Biochemist: The target is an ABC transporter ATP-binding protein from Actinomycetota: MTALLELDRATKSYPGRDAGPLEILHPTSLAIEHGERIAIVGPSGSGKSTLLSLLGTLDMPSTGTLRYDGEDVAAMGERRRSALRATRIGFVFQQFHLIPTVCALENVTTGLQYTTLPRRDRRIRAIEALQRVGLGERLRHRPPQLSGGEQQRVAIARALAKNPDVIFTDEPTGALDTATGHAIIDLLLDAADDGASLVVVTHDPFIAARFPRRLHIQDGVVTELPRNTRHDGTDADETEGRSA

The starting minibinder is: MTMADLHRKLYEELGLTPSKIFVVFVIGMEIFLAGFDPSENMREYGLTEDQIRKTNELFEQIKRDLEAE

Structure prediction before any mutation:
């Protein structure tokens, strides 16, 4: 079975101002399987966003490879990579990033504009996604008329409407109170049960504990943490992560 | 212009942090290509007015490049 996403000794470097290139992500080997539930834990400045940009195919590794379903993304043309992002990869952020002047339904349809779906089918798909997140009665509400939890549900619906292979989330509960945050994590986990992989980037250990596979990133180094036995009931929590 | 070229320009020329670049790509570009103005969303994530203006110019360049294909 081919991994959904695979980094093989991938690095990312940026030009330094005074001291030559700055390596933000050190050599990382990492595979994400179809249907996996992964938490990535690390502080600000650890390289989390750089890692997400690579895994989300928004950037290319400086060295090493990134594969999507076994295909090296460097071998794809830019049109193919753009189509991949538009149809197979969903993103959810701490800030909801909704368009405040258009309703929830219109916000969700922006995520479908580069699909092959006819306009009517895009609208149907967006309605279904909003119903799935519990907003079937709020399709015409604009973001200022919605609570923070409701705005995040719209953002989740925007990602889900694509029918993605993977959903990447960056601190998805960071702007929410604890109870609303738990409901959002439950929603993401339930949404991913349709077969999508789910990757949650967080610094919150209580959020990370919800996931059977956990990765740690510090100073550009990715390591695998011991598996969480409370989540799936196995005795794997004493297995230490290895550096990537 | 490729997405990797845009990423590099946002970092090198505009001084955006990798996390801001990530949001600009995922949200800002999608909003722009859908025909809406992403400026408020970029402002919400902490881009300055000058950074927003220059980013929107790069989005226009990418849109022209995509349409020429």

Structural biologist: All the structures and binding effects here come from computation, not measurement.

Biochemist: The first step is F36->I, in a binder loop that rests against target I99, V102 and T110. How does its predicted binding stack up against the start?

Structural biologist: Roughly level, so the start remains the parent. Isoleucine only grazes target I99 and T110, which suggests the ring is dispensable here.

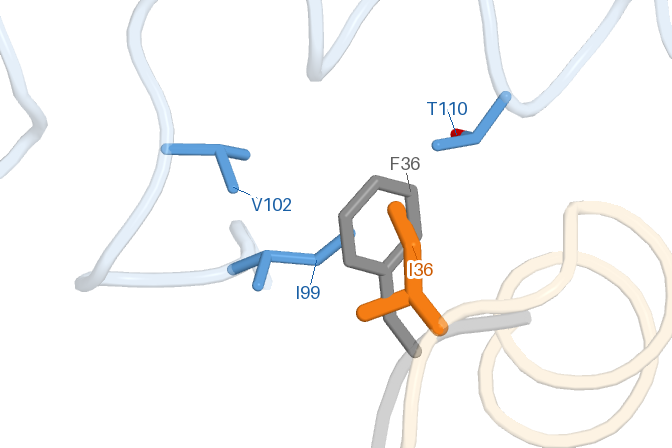
F36->I beside target I99, V102 and T110, with the old side chain gray, the new one orange and target residues blue. Only one of the repeated predictions is pictured each time, with dashes for its possible hydrogen bonds; the text goes by what most predictions agree on, which may be fewer bonds.

Biochemist: E30->D shortens a helix 2 glutamate that brushes target T110, G111 and K162. Does the variant lose affinity?

Structural biologist: No, predicted affinity is preserved. Aspartate just reaches target Q113, so one marginal contact seems as good as another. The parent keeps glutamate.

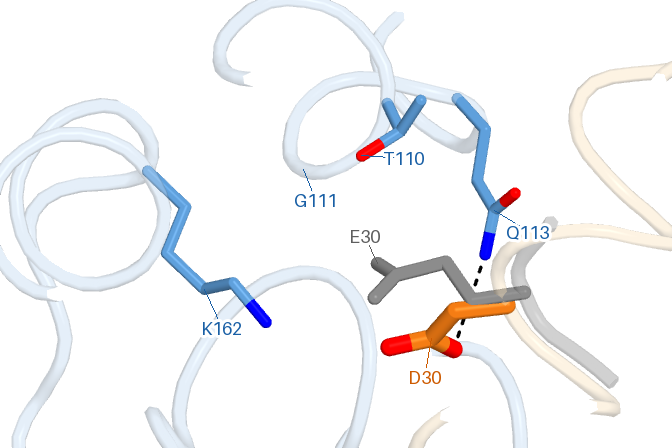
E30->D with target T110, G111, Q113 and K162.

Biochemist: Binder A34, also in helix 2, touches target T110. Does A34->Y leave binding better or worse?

Structural biologist: Neither; computed binding looks about equal, and alanine stays. Tyrosine meets target E106, T109, T110 and Q113, with a hydrogen bond to E106 and a backbone one to Q113. The contacts don't explain why this brings no gain.

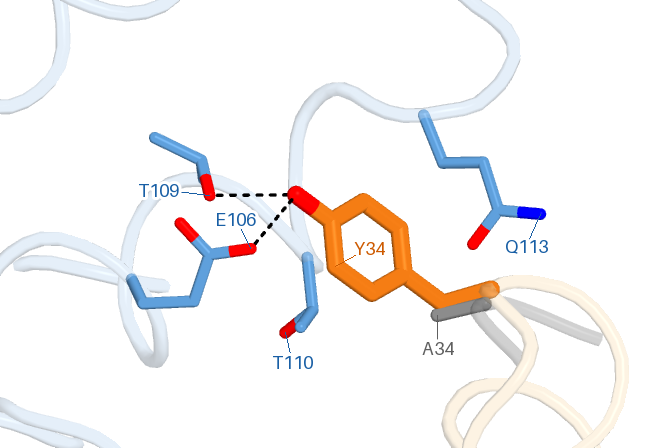
A34->Y with target E106, T109, T110 and Q113.

Biochemist: In helix 1, binder Y11 lies against target Y14 and P15. What happens with Y11->R?

Structural biologist: Binding is expected to stay put, so the parent stands. Arginine retains only target Y14, while binder H7 and E12 lose their packing against target Y14 and P15, respectively. This edge appears forgiving.

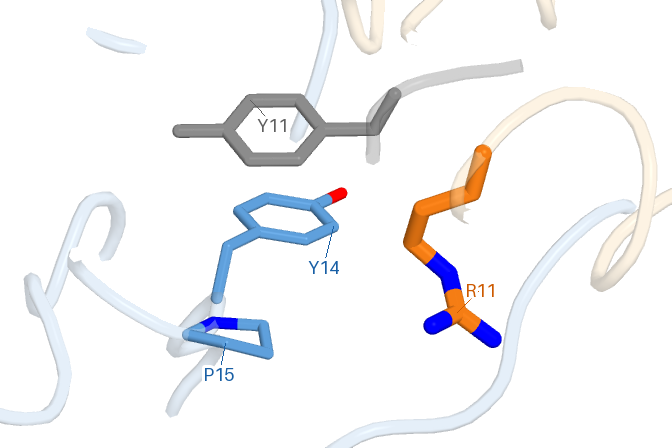
Y11->R with target Y14 and P15.

Biochemist: F25->Q replaces a helix 2 ring that leans on target L58. How does it compare with the parent?

Structural biologist: Far ahead in predicted binding, and it becomes the new parent. Glutamine still contacts target L58 and adds a hydrogen bond to its backbone, while binder M3 shifts its packing from target E78 to L58. The amide probably satisfies a polar backbone group that phenylalanine can only cover.

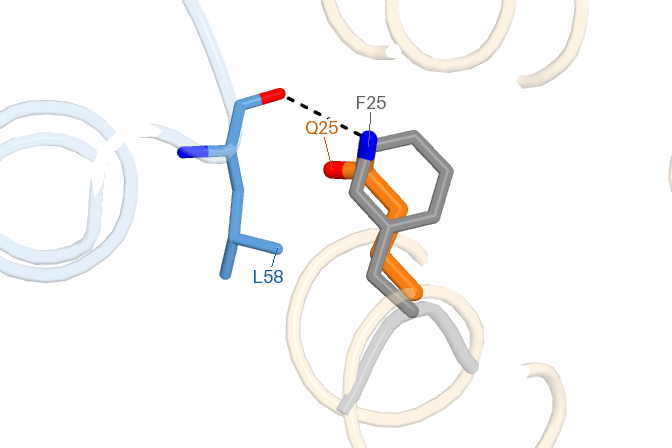
F25->Q with target L58.

Biochemist: Next is S19->L/Y45->D. Binder S19 in helix 2 skims target S49, and Y45 in helix 3 sits against target H97. Is affinity lost?

Structural biologist: Yes, the predicted loss is large, and neither substitution is kept. Leucine presses against target S49, aspartate hydrogen-bonds to target H97, and binder L33 gains a backbone hydrogen bond to target Y114. Crowding at position 19 or trading a ring for a partly buried charge might outweigh those bonds, but their effects can't be separated.

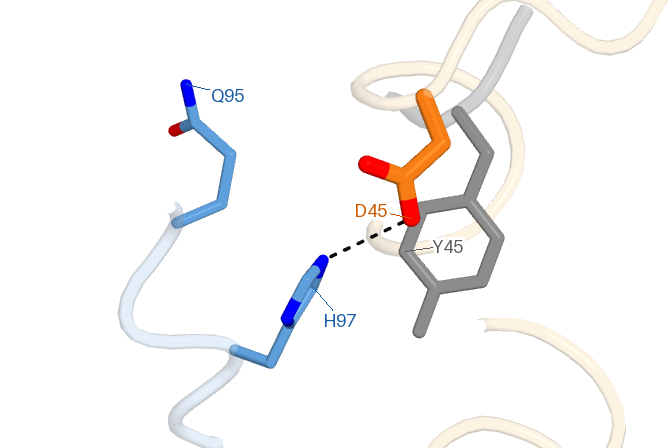
Y45->D with target Q95 and H97.

Biochemist: I27->Q/E30->W changes helix 2, where I27 contacts target F93 and H97, and E30 lightly touches target T110, G111 and R158. Better or worse than the parent?

Structural biologist: Worse, by prediction, so the pair is dropped. Glutamine keeps the same partners and tryptophan meets target I99, G111 and R158. Binder Y11 gains a hydrogen bond to the target P15 backbone, but binder V23 loses target H97 and binder I31 loses target I99. The bulky ring may displace neighbors, or glutamine may suit the aromatic patch poorly.

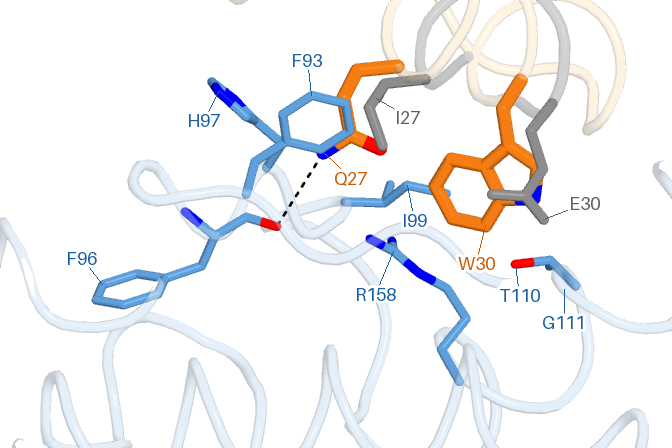
I27->Q/E30->W with target F93, H97, I99, G111 and R158.

Biochemist: Binder G15, in a loop, just reaches target R17, and L33 in helix 2 rests on target Y114. What happens to binding with G15->D/L33->Y?

Structural biologist: It likely stays put, according to the model, and the parent is unchanged. Aspartate forms a salt bridge with target R17, tyrosine stays on target Y114, and binder L66 gains a backbone hydrogen bond to target R79. Competition from water may leave the salt bridge worth little.

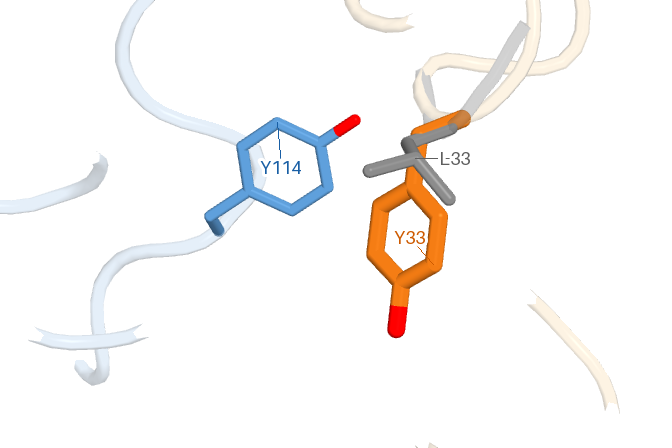
L33->Y with target Y114.

Biochemist: A4->S adds a hydroxyl in helix 1, where alanine touches target D59 and M60. How does that stack up?

Structural biologist: Roughly level in computed binding, so alanine remains. Serine hydrogen-bonds to target D59 and still touches M60. The bond perhaps only repays the cost of stripping water from the hydroxyl.

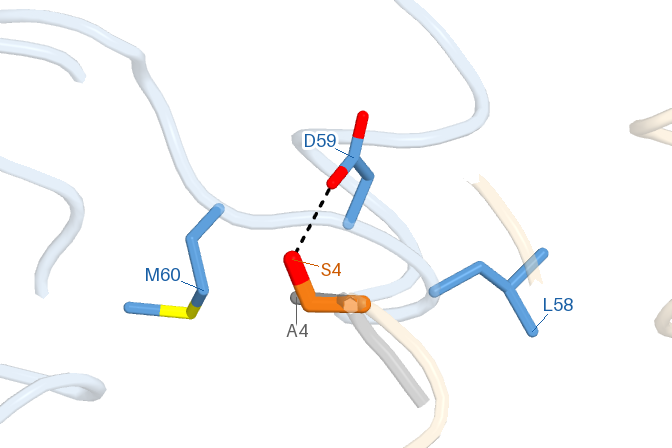
A4->S with target L58, D59 and M60.

Biochemist: Binder I31 in helix 2 contacts target I99, and the terminal E69 has a backbone hydrogen bond to target R79. Does I31->L/E69->P lose affinity?

Structural biologist: No, modelled affinity holds, though the pair isn't carried forward. Leucine keeps target I99, proline only grazes target R79, and binder N41 gains a hydrogen bond to target H97. Plausibly the hydrophobic swap is conservative and the terminal bond matters little.

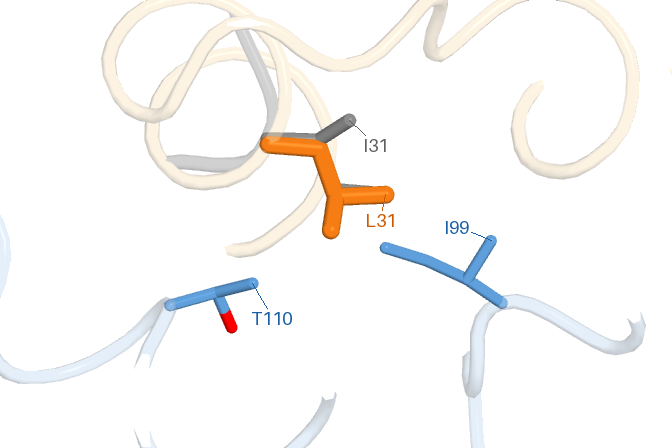
I31->L with target I99 and T110.

Biochemist: S19->Y/I31->M revisits the serine that skims target S49 and the isoleucine on target I99. Does it bind better or worse?

Structural biologist: Worse in the prediction, so the parent stays. Methionine retains target I99, while tyrosine makes only glancing contact with target S49, F93 and D170. Binder P18 loses target Y14, and binder F22 loses target S49. Both pairs that enlarge position 19 fall behind, hinting at limited room, though neither isolates it.

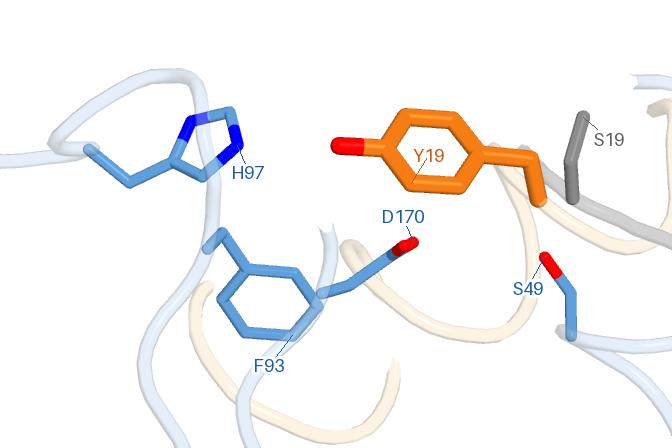
S19->Y with target S49, F93, H97 and D170.

Biochemist: What happens with E69->F alone, at the terminal residue whose backbone bonds to target R79?

Structural biologist: Predicted binding stays about the same, and glutamate is retained. Phenylalanine finds no lasting contact with the target, again suggesting that the terminus contributes little.

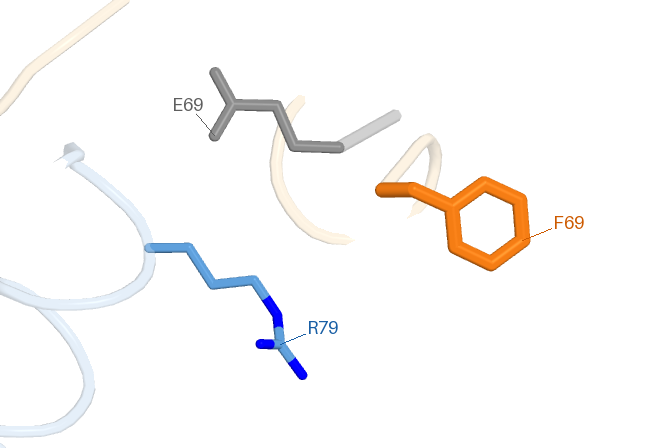
E69->F with target R79.

Biochemist: F22->L shrinks a helix 2 residue nestled among target S49, L52, S53, L58, F91 and F93. Where does it stand against the parent?

Structural biologist: Ahead in predicted binding, making it the new parent. Leucine gives up target S53 and L58 but keeps the others. The contacts alone don't explain the gain; a smaller hydrophobic side chain may fit with less strain.

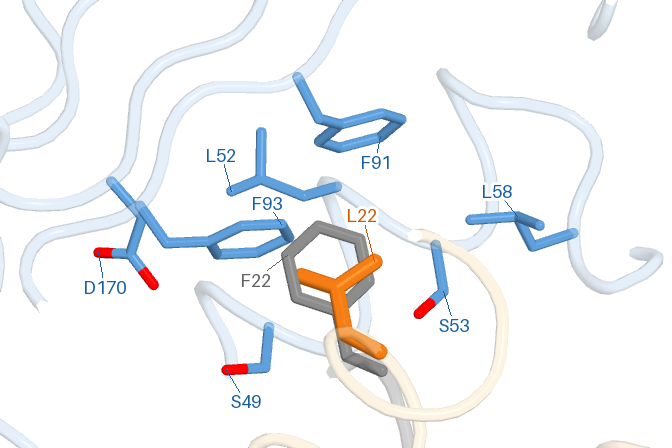
F22->L with target S49, L52, S53, L58, F91 and F93.

Biochemist: I27->V trims the helix 2 residue lying against target F93 and H97. Does that cost affinity?

Structural biologist: No, affinity is expected to hold, and the parent keeps isoleucine. Valine reaches both partners, so the extra carbon seems unnecessary.

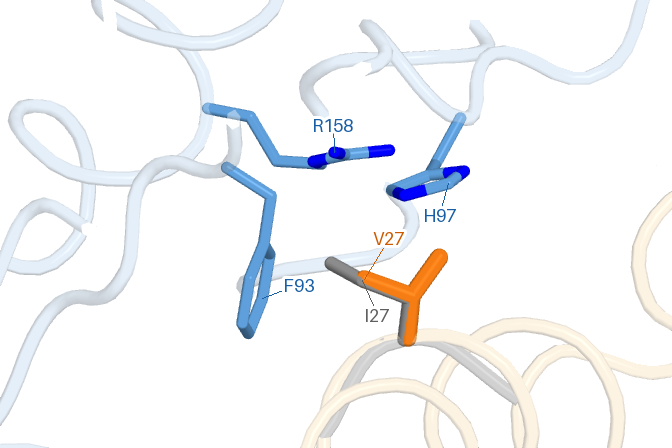
I27->V with target F93, H97 and R158.

Biochemist: F36->Y/I62->Y alters the loop ring on target I99, V102 and T110, plus a helix 4 residue with no consistent target contact. Is binding better or worse?

Structural biologist: Better, as computed, and both substitutions are carried forward. Binder Y36 keeps the same partners, while Y62 lies against target E78 and hydrogen-bonds to target E78 and R85. Binder L66 settles onto target E78, R79 and S82, although binder E69 loses a salt bridge to R79. Closer engagement of helix 4 is a plausible cause, but neither substitution appears alone.

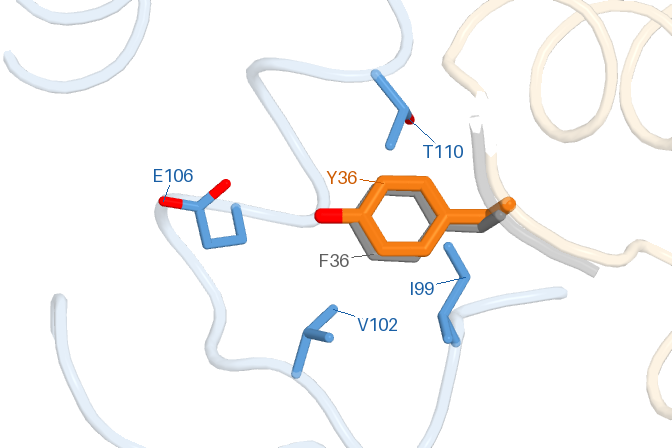
F36->Y with target I99, V102, E106 and T110.

Biochemist: Which design ranks best overall?

Structural biologist: F22->L/F25->Q/F36->Y/I62->Y, which is predicted to bind far better than the start, with a confidently modelled interface: MTMADLHRKLYEELGLTPSKILVVQVIGMEIFLAGYDPSENMREYGLTEDQIRKTNELFEQYKRDLEAE

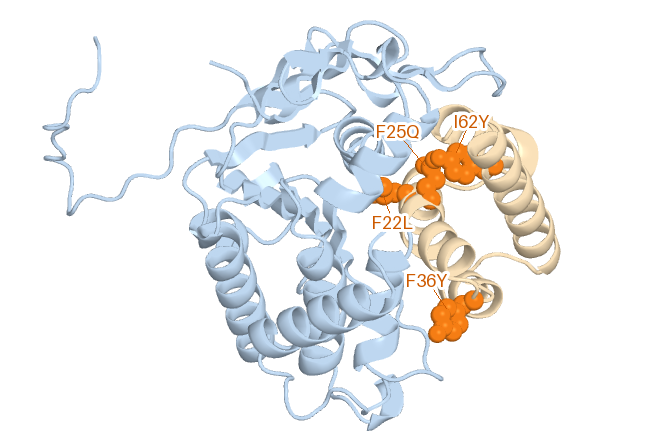
The whole complex, with the target pale blue, the binder pale orange and the side chains from F22->L/F25->Q/F36->Y/I62->Y as orange spheres.

Biochemist: So what does this target want from a binder?

Structural biologist: The predictions favor modestly sized aliphatic side chains along helix 2: binder L22, V23, V26 and I27 cover the patch formed by target L52, L58, F91, F93 and H97, and binder I31 meets target I99. Leucine is preferred to phenylalanine at 22. The strongest single preference is glutamine at 25, which can both touch target L58 and hydrogen-bond to its backbone.

Around that core, binder H7 hydrogen-bonds to target Y14 and D59, and binder N41 to the target L98 backbone, though neither is varied. Tyrosines at 36 and 62 are favored together, one covering target I99, V102 and T110, the other bonding to target E78 and R85. Extra polar bonds from binder positions 4, 15 and 34 bring no evident predicted gain.

The predictions discourage bulk at 19, and the combinations that put aspartate at 45 or glutamine at 27 with tryptophan at 30. Those warnings all come from paired substitutions, so the blame on any one residue is tentative.